# Side chains at the interface of a minibinder

The target is an anti-sigma regulatory factor from Eubacteriales.

Target sequence: MKSADTVSLCIPLKAEYVSVVRLTASGVASRAGFDIDSIEDIKVALSEVLGKIIENQPSIDRINIDFVLQGDGISVNIDIPESIPDLFNNEEDKFALAIIKSLMDDMEMIRQDHIVITMVKKLGKAV

Starting binder sequence: SPPRRVFRRRLDAIRLVVTLRGDRAILRFRVRAGGDDGPVVPERVYDVAADDLDALIAAIKDFFARWRELRQ

Co-folded model of the target and the binder:
């Protein structure tokens, strides 16, 4: 059985800590073999997601982010232990969602008793 | 009625402004090139249906693809 490496962050849910998430994403994505353009895409997508979460002013003071290195790319899981009914479910968020979906290969959101956002970026293909 | 800006984002070197005009979304992409004295990179403008997520995504992907070709 082959297990994926995971790098986990638990950081304060504040705008000033988005840079820590971006720096970690850069390091993990570099280790996963992404080129500079793909690393930039991942960082921008994270900034958009985290920015929207912060704008919704949830009551939680920390957020968990998992970077999962897969054989063919990276999966970023963001766990929000709170219901945010309007997150990515309104007219204004449509444009942020379009940006994220343009930069990542997949984005899913599971809404049950809390929110899990999963974004996937796959490694580029050889010529 | 007059158009209004509904979305402004700085995507590192790229600034996107979205303006709604009726049922259309006008996406204006500007690139910051080399500070104050650097060459001016032309603004790219896309006009798509505001309620069409796939069209919004396609416009953004098209801009990024063209921007990366120009940077080669």
């Amino acid at each position: 059985m082959k297990s994926a490496d995971t790098v986990s962050l638990c950081i304060p849910l504040k705008a000033e800590y988005v840079s820590v998430v971006r720096l970690t994403a850069s390091g993990v994505a570099s280790r996963a073999g992404f080129d500079i353009d793909s690393i930039e895409d991942i960082k921008v997508a994270l900034s958009e997601v985290l920015g929207k979460i912060i704008e919704n002013q949830p009551s939680i003071d920390r957020i968990n982010i998992d970077f999962v290195l897969q054989g063919d790319g990276i999966s970023v899981n963001i766990d929000i232990p709170e219901s945010i009914p309007d997150l990515f479910n309104n007219e204004e968020d449509k444009f942020a969602l379009a940006i994220i979906k343009s930069l990542m290969d997949d984005m899913e959101m599971i809404r049950q008793d809390h929110i899990v956002i999963t974004m996937v970026k796959k490694l580029g293909k050889a010529v | 009625s007059p158009p209004r800006r509904v979305f402004r984002r700085r995507l590192d070197a790229i600034r996107l402004v979205v303006t709604l005009r009726g049922d259309r979304a006008i996406l204006r992409f500007r690139v910051r090139a080399g500070g104050d004295d650097g060459p001016v990179v032309p603004e790219r403008v896309y006009d798509v249906a505001a309620d069409d997520l796939d069209a919004l995504i396609a416009a953004i992907k098209d801009f990024f693809a063209r921007w990366r070709e120009l940077r080669q």

Every structure here is predicted, and every verdict on binding is computed from those structures rather than measured.

## The binder's strands and the first turns of its helix

Step 1 takes the starting binder as the template and changes Val6 to Leu, Leu20 to Gln and Ile57 to Gln. Val6 rests on target Phe95, Leu20 grazes the same ring, and Ile57 lies against target Ala98, Lys101 and Ser102. The computed binding call for this trio is a loss, and the template stays. The binder sits differently, with Gln20 hydrogen bonding to target Tyr17, Gln57 meeting target Leu23, and Leu6 lacking a stable partner. Two polar amides probably suit the original nonpolar patch poorly, though no single change can be blamed.

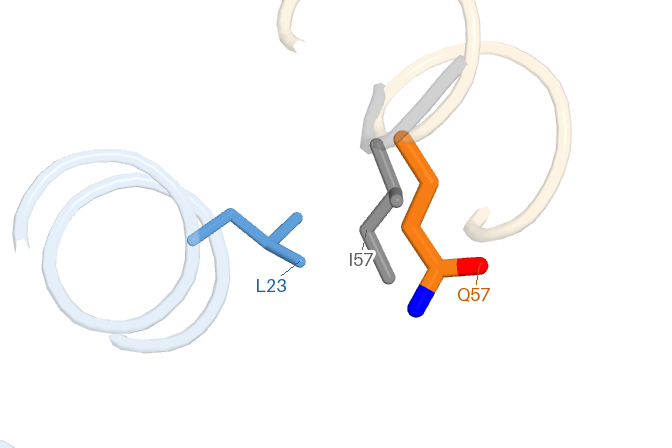
Ile57 to Gln near target Leu23, with the template overlaid on the variant's pose, the old side chain gray, the new one orange and target residues blue. In every panel, a dashed line is a polar contact in that particular model; a bond that most other predictions lack is treated as absent in the text.

Step 2 changes Lys61 to Arg on the binder's helix, where the lysine leans on target Ser102. This yields a binder predicted to grip about as firmly as the template, and the change is not kept. Arg61 retains the contact and adds hydrogen bonds to the backbone of target Lys101 and Ser102. Such bonds may do little more than replace bonds to water.

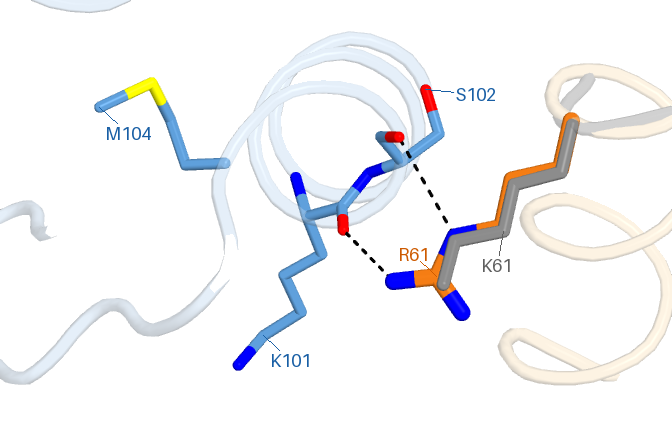
Lys61 to Arg beside target Lys101, Ser102 and Met104.

Step 3 changes Val18 to Met, Leu53 to Trp and Arg68 to Lys. Val18, on the second strand, touches target Phe95, and Leu53, on the helix, touches target Ala98 and Lys101. Arg68 forms salt bridges with target Asp37 and Asp41 and a hydrogen bond to the Asp37 backbone. Were the binder to take on all three, the expected result would be little change in binding, so the template stands. Met18 stays on target Phe95, Trp53 covers target Lys94, Leu97 and Ala98, and Lys68 touches target Asp37 but bridges only to Asp41. Each replacement keeps its position's nonpolar or positive character, which may explain the tolerance, although gains and losses could also cancel.

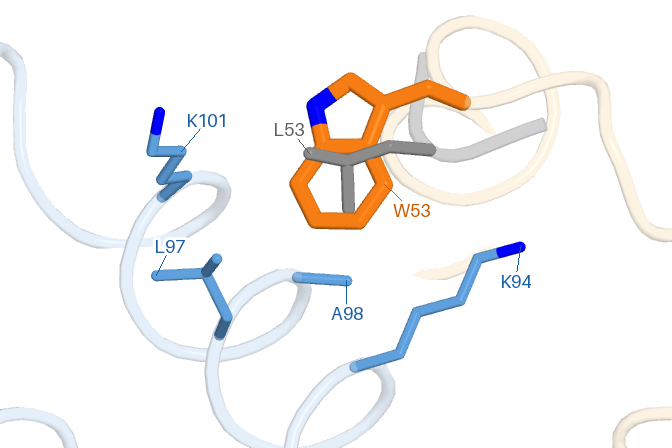
Leu53 to Trp among target Lys94, Leu97, Ala98 and Lys101.

Step 4 changes Leu56 to Met, at a helix position that sits against target Lys94 and Phe95. As a variant of the template, this is modelled as an about equally effective binder, and Leu56 stays. Methionine reaches the same two residues, presumably because it is similar in size and also hydrophobic.

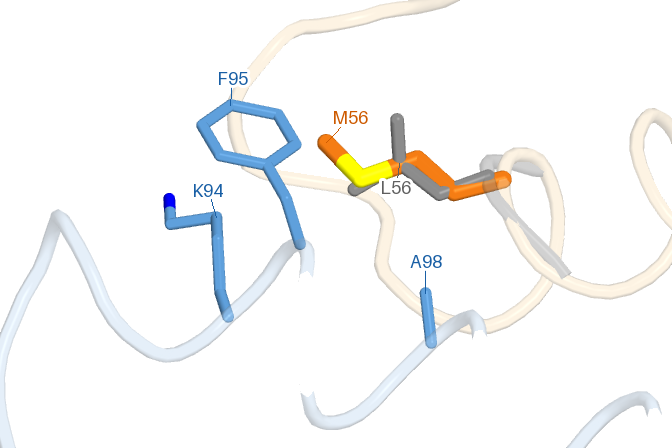
Leu56 to Met next to target Lys94, Phe95 and Ala98.

## Along the binder's helix and its neighbouring strands

Step 5 changes Arg71 to His at the end of the binder's helix, where the arginine forms a salt bridge with target Asp37. Adding this change is predicted to make binding much weaker, and it is dropped. His71 makes no lasting contact with the target. Histidine is shorter and mostly uncharged at neutral pH, so it likely lacks both the reach and the charge for this pairing.

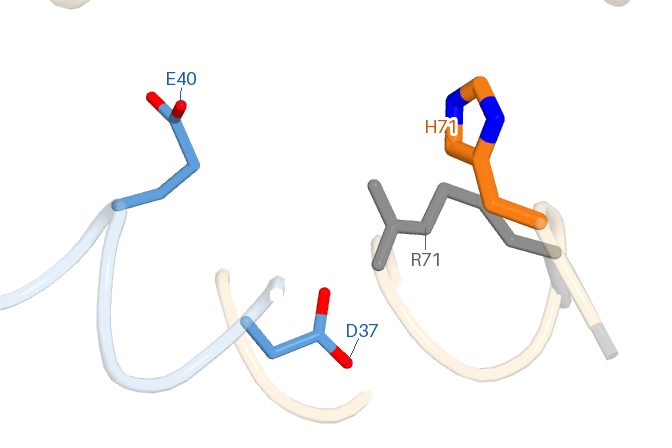
Arg71 to His near target Asp37 and Glu40.

Step 6 changes Ala50 to Asp, Leu56 to Val and Lys61 to Asp. Ala50, in a loop, hydrogen bonds through its backbone to target Lys94, while Leu56 meets target Lys94 and Phe95, and Lys61 meets target Ser102. If these changes go ahead, the template is expected to be by far the better binder, so it remains. The variant cannot be placed reliably on the target, which leaves no contacts to interpret. Valine's shorter reach and the poor fit of valine and aspartate in helices are possible causes.

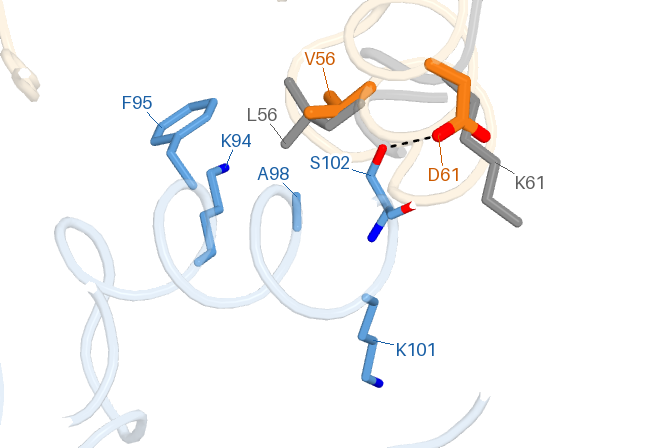
Leu56 to Val and Lys61 to Asp, with target Lys94, Phe95, Ala98, Lys101 and Ser102.

Step 7 changes Phe7 to Leu, Leu53 to Lys and Leu56 to Glu. Phe7, on the first strand, nestles among target Phe95, Ala96 and Ile99, and the two leucines together cover target Lys94, Phe95, Ala98 and Lys101. The predicted call is a loss of binding, and none is kept. The binder adopts another pose, in which Leu7 has no steady partner, Lys53 brushes target Glu16 and Ser19, and Glu56 hydrogen bonds to target Tyr17. The original pose would probably bury two new charges, and losing the aromatic ring may add to the cost.

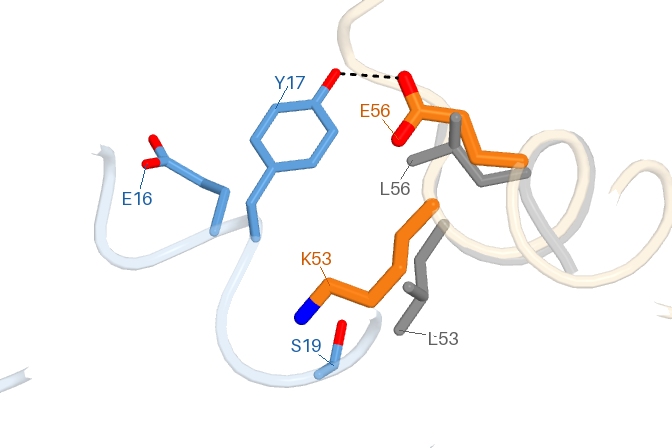
Leu53 to Lys and Leu56 to Glu near target Glu16, Tyr17 and Ser19, with the template overlaid on the variant's pose.

Step 8 changes Arg71 to Glu, again replacing a salt bridge partner of target Asp37. The resulting binder is modelled to grip far less firmly than the template, which keeps its arginine. Glu71 finds no stable contact, and farther along the helix binder Leu53 loses touch with target Lys101. Repulsion from the aspartate may contribute, but since histidine also fares badly, the simplest shared explanation is the missing positive charge.

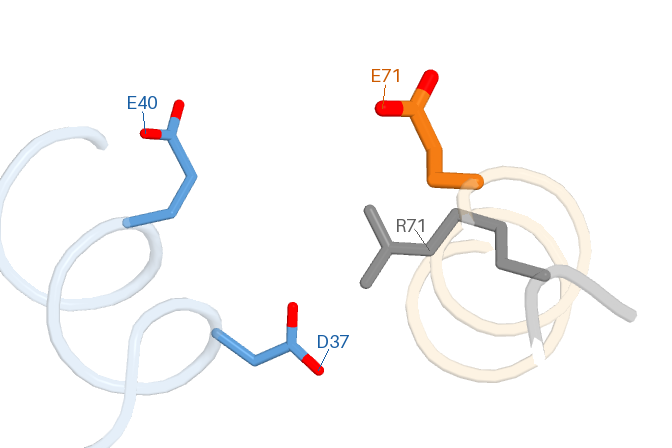
Arg71 to Glu near target Asp37 and Glu40.

Step 9 changes Arg68 to Tyr, one helical turn earlier, where the arginine pairs with both target Asp37 and Asp41. Were the binder to take this on, the predicted result would be a large loss of binding, so Arg68 stays. No dependable arrangement of the complex emerges. A neutral ring cannot form either salt bridge, which suggests that these charge pairs help anchor the helix.

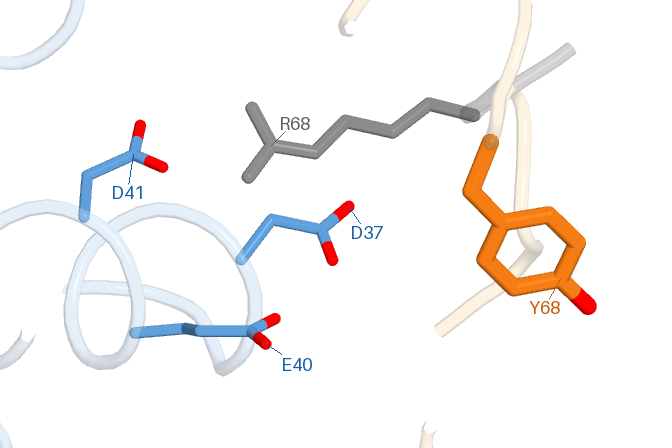
Arg68 to Tyr beside target Asp37, Glu40 and Asp41, with the variant overlaid on the template's pose.

Step 10 changes Phe7 to Tyr, Ile57 to Leu and Arg68 to His. Phe7 contacts target Phe95, Ala96 and Ile99, Ile57 contacts target Ala98, Lys101 and Ser102, and Arg68 holds the two target aspartates. As a variant of the template, this is computed to be a much weaker binder, and it is set aside. Its position on the target is too uncertain to read. Losing the charge at binder position 68 would fit step 9, but the effects of the other two changes cannot be separated out.

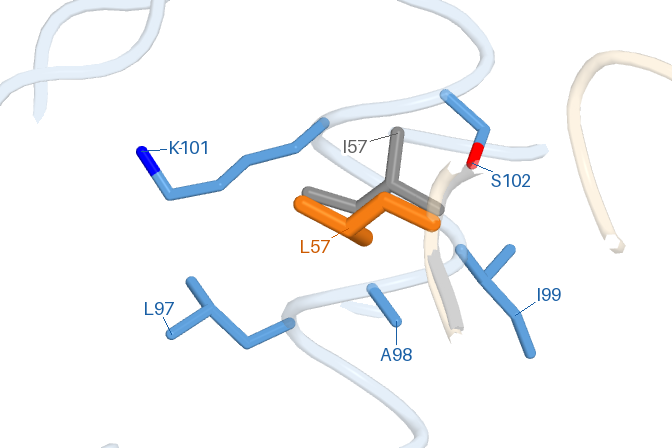
Ile57 to Leu among target Leu97, Ala98, Ile99, Lys101 and Ser102, with the variant overlaid on the template's pose.

Step 11 changes Leu16 to Met, Ile57 to Tyr and Ile60 to Gln. Leu16, on the second strand, just reaches target Ile99. Both isoleucines press against target Ala98 and Ser102, with Ile57 also meeting target Lys101 and Ile60 meeting target Ile99. Adding the three is expected to weaken binding greatly, and the template is unchanged. The binder moves to another surface, where Met16 pairs its backbone with target Ser8 and Cys10, Tyr57 hydrogen bonds to target Glu16 and Ser19, and Gln60 to target Val20 and Thr24. A bulky ring and a polar amide plausibly spoil the close fit between helices. New hydrogen bonds alone are thus no sign of a better design.

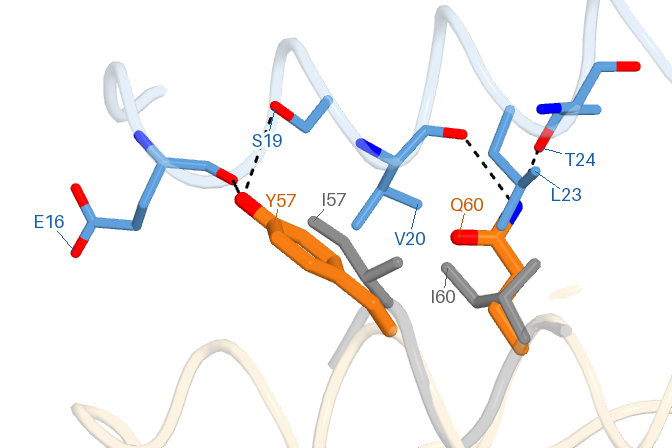
Ile60 to Gln and Ile57 to Tyr near target Glu16, Ser19, Val20, Leu23 and Thr24, with the template overlaid on the variant's pose.

## The binder's loops and the rim of the interface

Step 12 changes Asp12 to Gly in the loop after the first strand. The aspartate forms a salt bridge with target Arg22 but also lies close to the like charge of target Glu40. If this change goes ahead, the template is predicted to be outperformed, so the Gly12 variant becomes the new template. Gly12 only skims target Glu40 and Val44, while binder Phe7 gains contact with target Glu92 and binder Arg9 loses its close packing against target Glu48. Relief from repulsion may outweigh the lost salt bridge, or glycine may let the loop turn more easily.

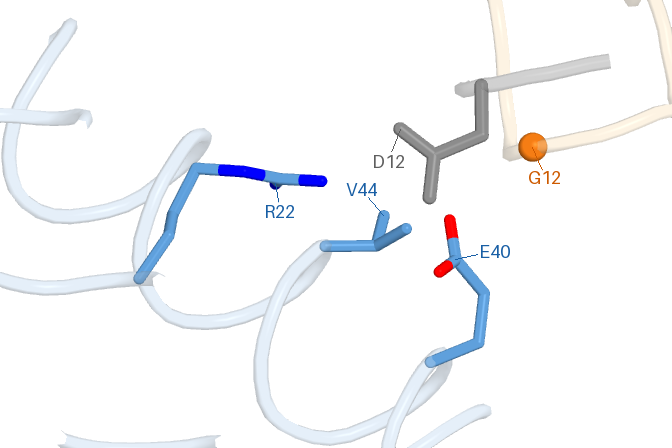
Asp12 to Gly near target Arg22, Glu40 and Val44.

Step 13 changes Arg5 to Glu, Asp52 to Ser and Ile57 to Val. Arg5, on the first strand, forms a salt bridge with target Glu92, the loop residue Asp52 has no regular target partner, and Ile57 lies on target Ala98, Lys101 and Ser102. The computed binding call is a gain, and all three join Gly12 in the template. Neither Glu5 nor Ser52 holds a contact, and Val57 keeps the isoleucine's partners. Binder Val6 settles on target Phe95 and binder Phe7 on target Ala96 and Ile99, as in the starting design, while binder Leu20 eases off Phe95. The smaller valine may let the strand seat better, but the credit belongs to the set.

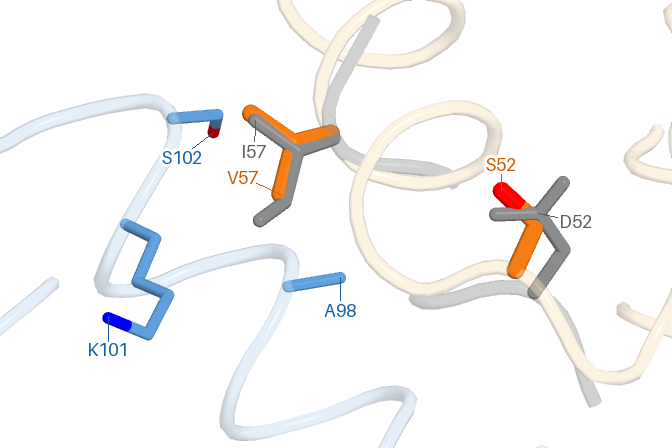
Ile57 to Val and Asp52 to Ser, with target Ala98, Lys101 and Ser102.

Step 14 changes Pro42 to Leu, at a binder loop position with no consistent target contact. This yields a binder expected to hold about as firmly as the template, and it is not carried forward. Leu42 does not engage the target either, which likely explains the indifference.

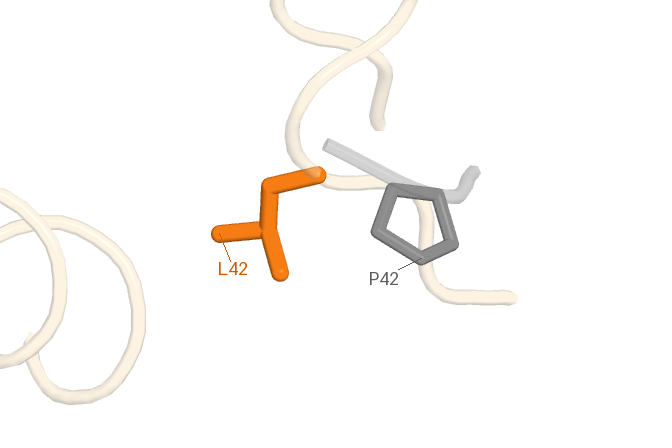
Pro42 to Leu, with the template overlaid on the variant's pose and no target residue near enough to draw.

## Facing the target's helices

Step 15 changes Val18 to Ile, on the strand facing target Phe95. Were the binder to adopt it, modelled binding would be essentially unchanged, so Val18 remains. Ile18 touches the same ring, as methionine does in step 3, suggesting that the position accepts several nonpolar shapes.

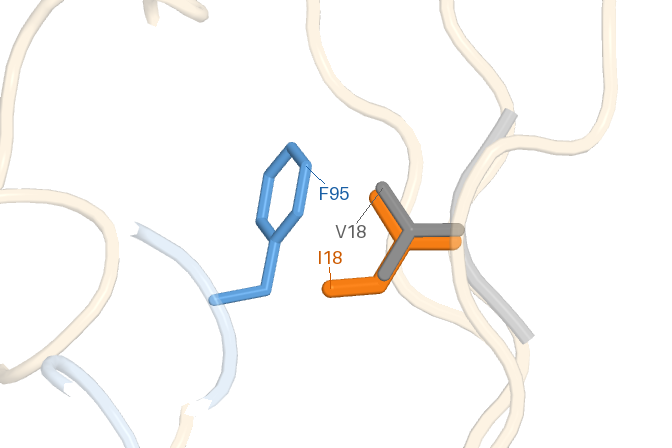
Val18 to Ile beside target Phe95.

Step 16 changes Arg68 to Leu, where the arginine still bridges target Asp37 and Asp41. As a variant of the template, this is a weaker binder in the prediction, and it is not kept. Leu68 makes only glancing contact with target Asp37, and both salt bridges disappear. Of the variants at this position, only the one carrying lysine holds level, which points to a need for positive charge.

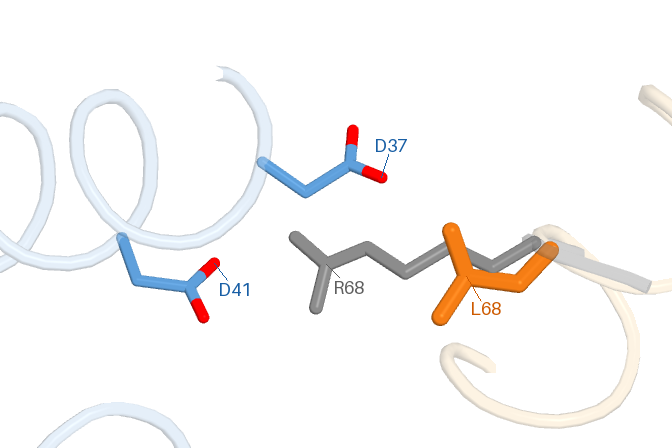
Arg68 to Leu near target Asp37 and Asp41.

Step 17 changes Leu20 to Arg, Asp51 to Gln and Leu53 to Tyr. Leu20 lightly touches target Phe95, Asp51 grazes target Lys94 from a loop, and Leu53 rests on target Leu97, Ala98 and Lys101. Adding these is predicted to make binding far weaker, and the template stands. Arg20 forms a salt bridge with target Glu91 but approaches the positive target Lys94, which Gln51 still grazes. Tyr53 keeps the leucine's partners and hydrogen bonds to the backbone of target Leu97. Repulsion at Arg20 may contribute, but the contacts do not readily explain so large a loss.

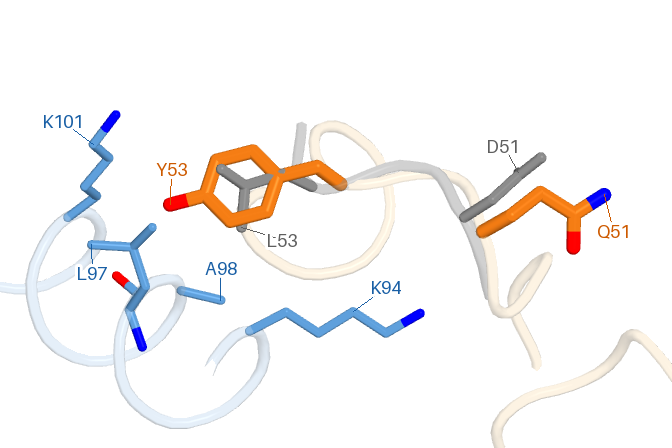
Leu53 to Tyr and Asp51 to Gln, with target Lys94, Leu97, Ala98 and Lys101.

## The whole interface

The best design is the template from step 13, which carries Arg5 to Glu, Asp12 to Gly, Asp52 to Ser and Ile57 to Val. It is predicted to bind far better than the start, and its interface is modelled with confidence.

Final binder sequence: SPPREVFRRRLGAIRLVVTLRGDRAILRFRVRAGGDDGPVVPERVYDVAADSLDALVAAIKDFFARWRELRQ

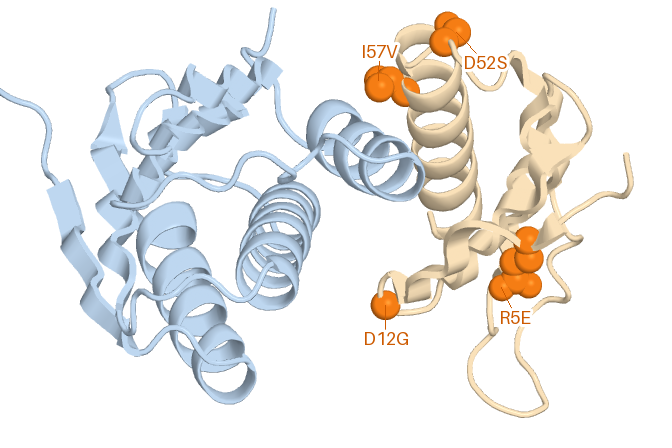
The final complex, with the target pale blue, the binder pale orange and the side chains that differ from the start as orange spheres.

The predictions favor a nonpolar face against the target helix running from Lys94 to Leu103. Binder Val6, Phe7, Val18 and Leu56 gather around target Phe95, binder Leu11 meets target Ile99, and binder Leu53, Val57, Ile60 and Phe64 follow the helix from target Leu97 onward. Similar hydrophobic residues are tolerated at binder positions 18 and 56, whereas the combinations that put charges or polar amides on this face fare worse, often in another pose.

They also favor long, positive side chains at binder positions 68 and 71, opposite target Asp37 and Asp41, where single changes give the clearest support for arginine. Binder Arg9 pairs with target Glu48 as well, though no step tests it. At binder position 12, near target Glu40, glycine is preferred to aspartate. For predicted binding, the things to avoid are neutral or acidic replacements for the two helix arginines, and trading the nonpolar fit for extra hydrogen bonds or salt bridges.